Our target is a nuclear transport factor 2 family protein from the Terrabacteria group: MRRARGRDRAAQRHRRGLPGGCLVSETAPAELTREDREELVALGHAYAFAADARDFEGFAALFTPDGVLIPSRGRYDGREAIAKGVSGLRRYDRTYHFVGQSRFWVEDGVVRGETYCIAHHFTETEDEGTRDRVMYIHYRDVYARHEGAWRFAHRELGVVWAGQEDKPDGPS

Our starting antibody Fv, numbered sequentially along each chain, is: VH: QVQLQESGPGLVKPSQTLSLTCSFSGFSLSEDDTVVGWIRQPSGKGLEWLAYIDFENFKKYNPSLKSRLTISKDTSKNQVSLKITSVTAADTAVYFCAREDNPAFAYWGQGTLVTVSS VL: DIQMTQSTSSLSASVGDRVTITCRASQRIGMLLAWYQQKPGKAVKLLIYYGSKLQSGVPSRFSGSGSGTDYTLTISSLQQEDFATYFCQQSHSFPLTFGQGTKLEIK

Every structure and every shift in binding here is a computed prediction, untested by measurement.

## Heavy-chain P103S

With heavy-chain P103S in place, the binder is predicted to underperform the parent, our best design so far. This CDR-H3 proline only grazes target K84 and R90, yet with serine the complex cannot be modelled reliably. Perhaps the rigid ring holds the loop in shape.

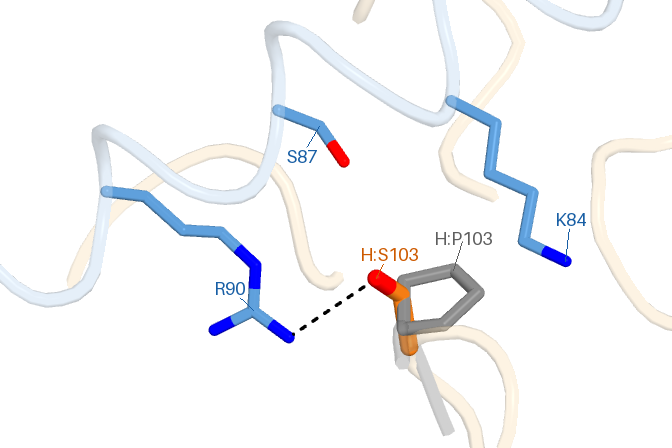
Heavy-chain P103S near target K84, S87 and R90, with the old side chain gray, the new one orange and target residues blue. Each close-up shows one of several predicted models, with close polar atoms joined by dashes; the discussion ignores those that don't recur across predictions.

## Heavy-chain K60L, light-chain H92I

Pairing heavy-chain K60L with light-chain H92I compromises predicted affinity. The CDR-H2 lysine forms a salt bridge with target D93 and hydrogen-bonds to the R91 backbone. The CDR-L3 histidine rests against target R54 and F56, hydrogen-bonding to the R54 backbone. Hydrocarbon side chains cannot make those bonds, but with no dependable model we cannot apportion the loss.

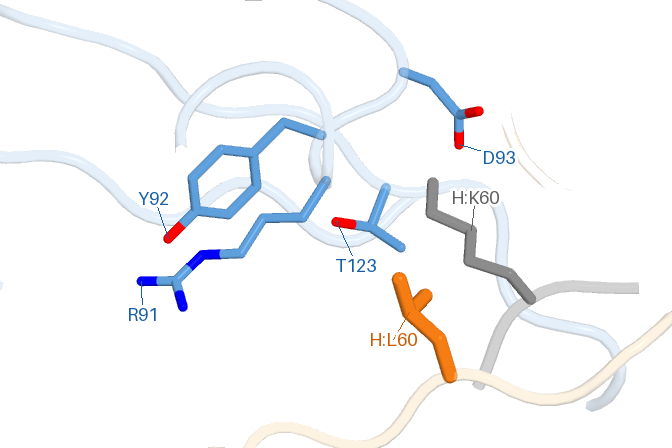
Heavy-chain K60L beside target R91, Y92 and D93.

## Heavy-chain N102L

The heavy-chain N102L variant shows poorer computed binding. In CDR-H3, asparagine hydrogen-bonds to target R90 and the K84 backbone. Leucine is similar in size but lacks the amide, which may be why no convincing bound arrangement emerges.

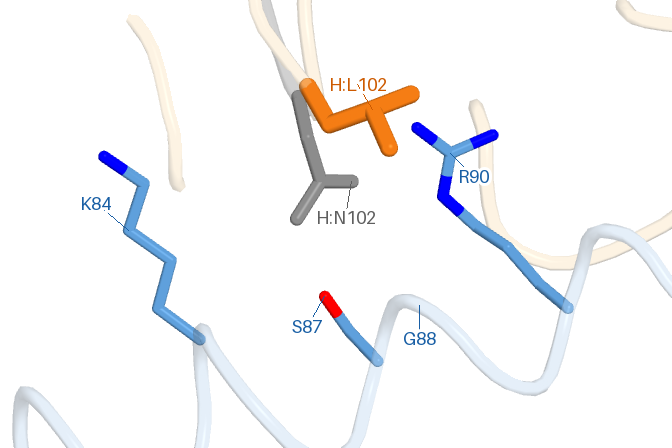
Heavy-chain N102L, overlaid on the parent's pose, near target K84 and R90.

## Heavy-chain E100R, light-chain L32I

Heavy-chain E100R with light-chain L32I is a predicted loss for binding. The CDR-H3 glutamate pairs with target R90, so arginine would set positive against positive. The CDR-L1 leucine lies against target F56 and S87, where isoleucine's different branching could alter the fit. The variant's placement is uncertain, and either swap could be responsible.

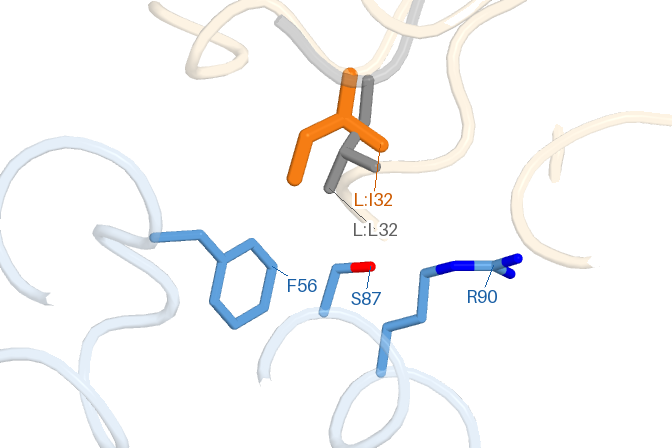
Light-chain L32I, overlaid on the parent's pose, near target F56 and S87.

## Heavy-chain F55W

If we build in heavy-chain F55W, the target is expected to find the binder a tighter partner. In CDR-H2, phenylalanine just brushes target R73 and R91, whereas tryptophan settles against R91. A broader, electron-rich ring plausibly suits that arginine. Heavy-chain K60 also gains packing against target R91 as light-chain F94 loses it, and heavy-chain N102 adds a backbone hydrogen bond to target K84. This becomes the parent.

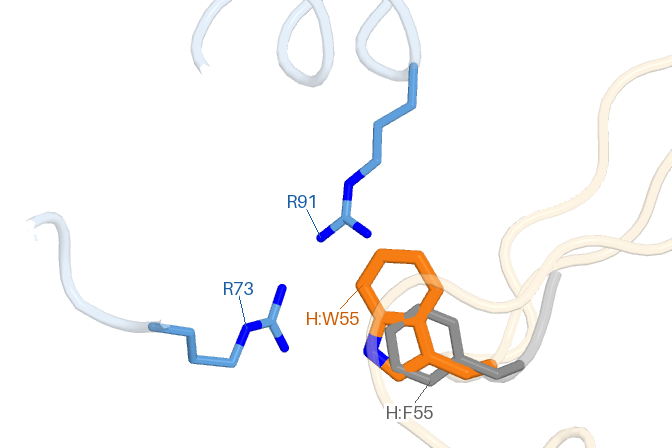
Heavy-chain F55W with target R73 and R91.

## Heavy-chain F58I

After heavy-chain F58I, the modelled interface is plausibly more stable. Isoleucine keeps this CDR-H2 position against target R91 and Y92 and also reaches T123. A compact, branched side chain may fit here better than a flat ring. We carry it forward alongside heavy-chain F55W.

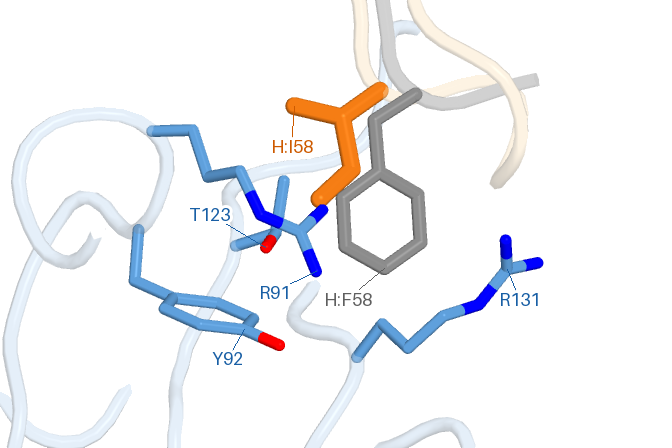
Heavy-chain F58I among target R91, Y92, T123 and R131.

## Light-chain L32V

With light-chain L32V in place, the binder is predicted to fall behind the parent. Leucine spans target F56 and S87, while the shorter valine reaches only F56, so lost coverage is a likely cause. Elsewhere, heavy-chain P103 gains a backbone hydrogen bond to target R90, and heavy-chain K59 loses its packing against target E126.

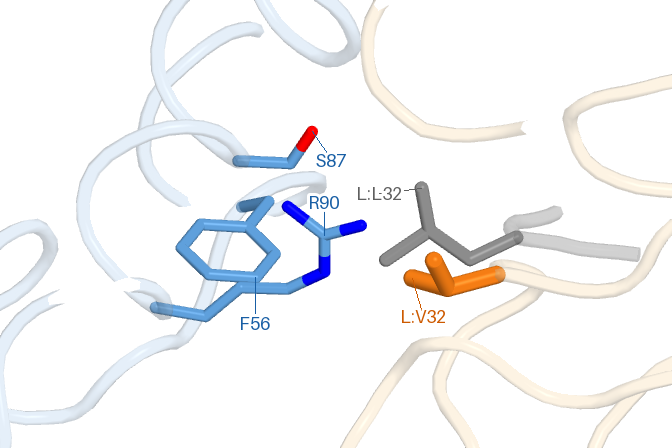
Light-chain L32V with target F56, S87 and R90.

## Heavy-chain D33G and E56D

Combining heavy-chain D33G and E56D leaves predicted affinity about the same. Glycine gives up a CDR-H1 salt bridge to target R73, but neighbouring heavy-chain D32 forms one, possibly compensating. In CDR-H2, aspartate keeps the glutamate's bridge to target R91. We stay with the parent.

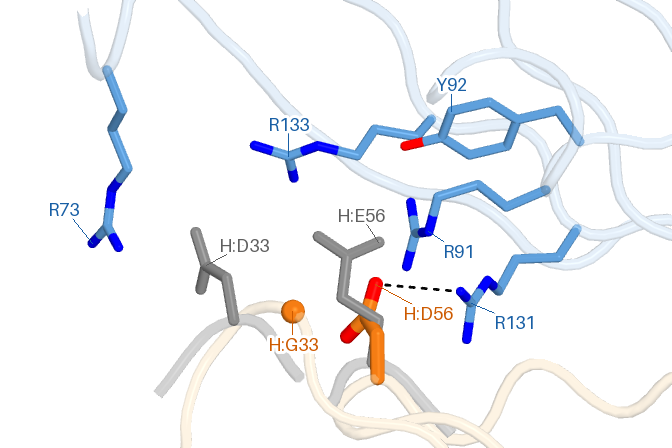
Heavy-chain D33G and E56D with target R73, R91 and Y92.

## Light-chain Y49W

The light-chain Y49W variant shows essentially unchanged computed binding. This framework tyrosine skims target K84, and the larger tryptophan presses against it, while heavy-chain K59 loses packing against target E126. The added contact brings no net benefit, and we keep tyrosine.

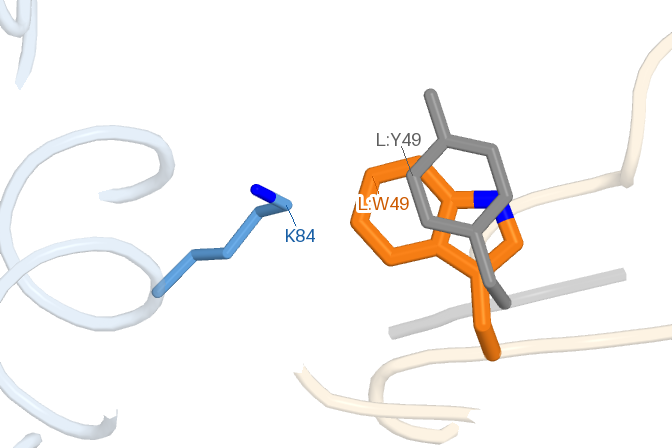
Light-chain Y49W beside target K84.

## Light-chain K53R

Light-chain K53R is predicted to be binding-neutral. Lysine and arginine both form a salt bridge from CDR-L2 to target E80, so either positive group seems to serve. The parent stands.

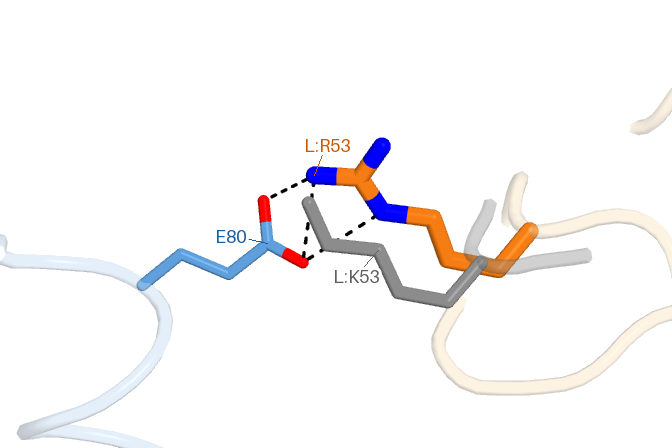
Light-chain K53R facing target E80.

## Light-chain F94M

If we introduce light-chain F94M, the target is expected to find much the same partner. The CDR-L3 ring leans on target R90, and methionine hardly reaches it. That packing may contribute little, but we have no gain to carry forward.

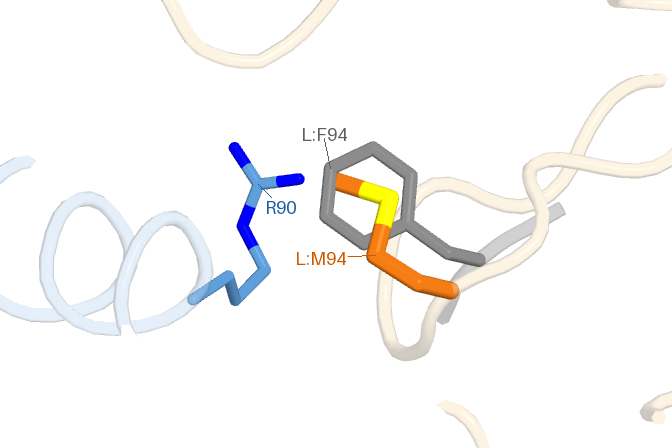
Light-chain F94M next to target R90.

## Light-chain L32S

After light-chain L32S, the modelled interface is plausibly less stable. Small, polar serine loses leucine's hold on target F56 and S87 and finds no lasting replacement. Heavy-chain E56 gains a hydrogen bond to target Y92, while heavy-chain K59 loses its packing and salt bridge with target E126. As with valine, too little bulk is the likely trouble.

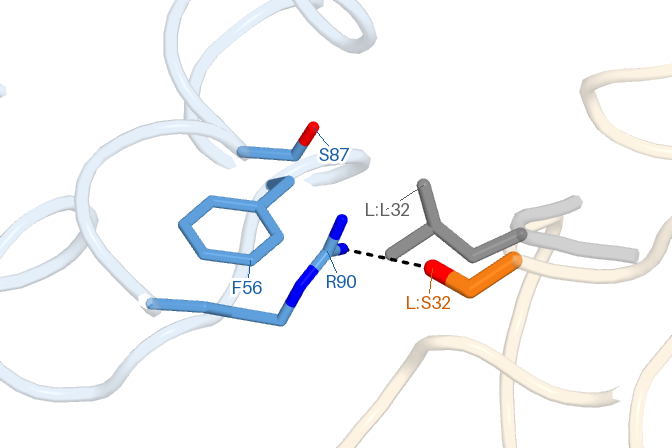
Light-chain L32S near target F56, S87 and R90.

## Heavy-chain E56S

With heavy-chain E56S in place, we expect weaker binding than the parent's. The salt bridge to target R91 gives way to a glancing contact, although heavy-chain N102 gains a hydrogen bond to target S87. Recall that aspartate kept the bridge in a variant that held level. Charge probably matters more here than length.

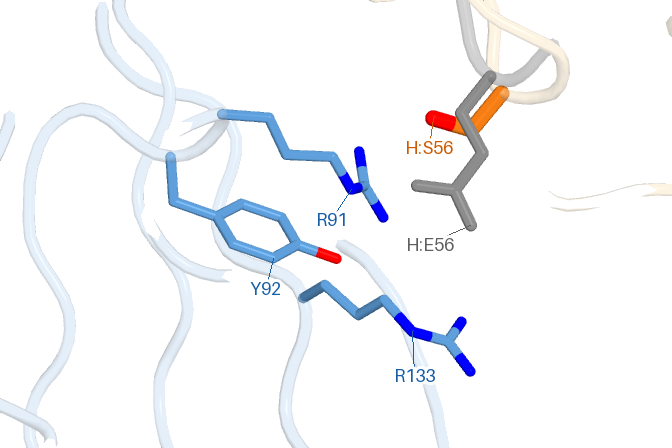
Heavy-chain E56S with target R91, Y92 and R133.

## Light-chain S52R

The light-chain S52R swap leaves predicted affinity roughly where it was. Serine in CDR-L2 scarcely meets target E80, and arginine forms a salt bridge with it. Light-chain K53 already pairs with that glutamate, so another bridge may be redundant. We keep serine.

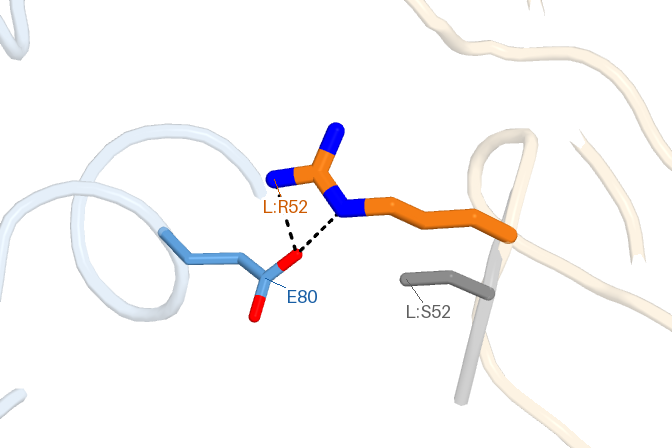
Light-chain S52R beside target E80.

## Light-chain G30E

The light-chain G30E variant shows about the same computed binding. The CDR-L1 glycine makes only faint contact with target E57, and glutamate brings negative charge close to target D55 and E57. Heavy-chain N102 gains a hydrogen bond to target S87, but the contacts do not clearly explain why like charges are tolerated. The parent stays.

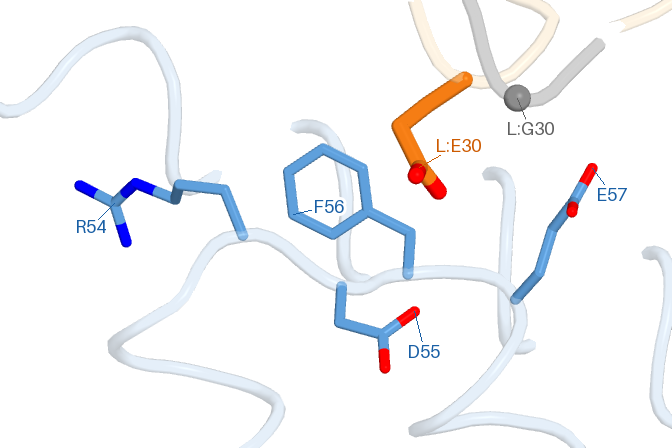
Light-chain G30E near target D55 and E57.

## Light-chain L32F and K53R

Light-chain L32F with K53R is a predicted gain for binding. Phenylalanine keeps leucine's contacts with target F56 and S87 and extends to E57, A83 and K84. The light-chain M31 backbone and light-chain Y50 also gain hydrogen bonds to target E57. Arginine preserves the bridge to target E80 and was neutral alone, so the ring probably drives the gain by covering more of these helices. We keep both swaps.

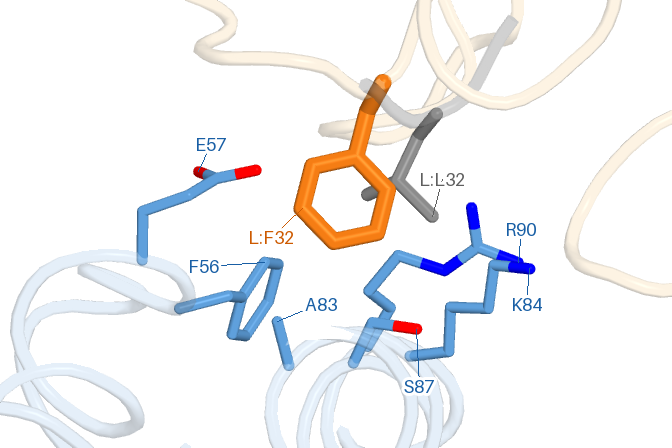
Light-chain L32F among target F56, E57, A83, K84 and S87.

## What the predictions favor

Our best design carries heavy-chain F55W and F58I with light-chain L32F and K53R. Its interface is confidently modelled, and it is predicted to bind far better than the start: VH: QVQLQESGPGLVKPSQTLSLTCSFSGFSLSEDDTVVGWIRQPSGKGLEWLAYIDWENIKKYNPSLKSRLTISKDTSKNQVSLKITSVTAADTAVYFCAREDNPAFAYWGQGTLVTVSS VL: DIQMTQSTSSLSASVGDRVTITCRASQRIGMFLAWYQQKPGKAVKLLIYYGSRLQSGVPSRFSGSGSGTDYTLTISSLQQEDFATYFCQQSHSFPLTFGQGTKLEIK

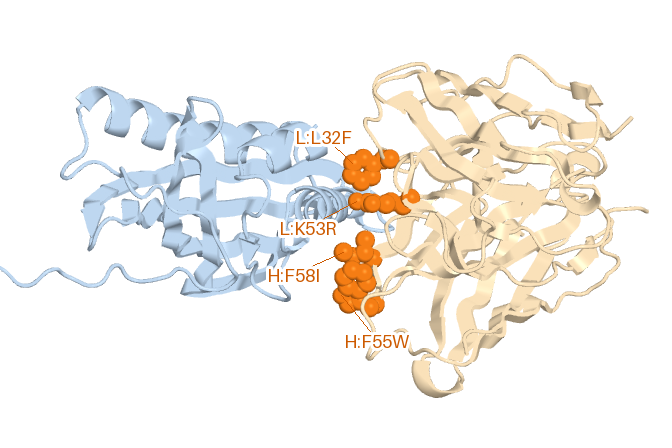
The whole final complex, with the target pale blue, the binder pale orange and side chains that differ from the start as orange spheres.

So what does this target want? Around its R91, the predictions favor acids at heavy-chain 54 and 56, a broad aromatic at 55 and a branched hydrophobe at 58. Against the helices bearing target F56 and S87, they favor a large aromatic at light-chain 32.

The favored design also keeps charges matched: heavy-chain E100 with target R90, heavy-chain K60 with target D93, a CDR-H1 acid with target R73, and a base at light-chain 53 with target E80. It retains light-chain H92 against target F56, although none of these is removed alone in any variant.

The predictions argue against shrinking light-chain 32, removing the charge at heavy-chain 56, or giving up the amide of heavy-chain N102 or the ring of heavy-chain P103. Extra contacts from light-chain 49 or 52 bring no predicted reward.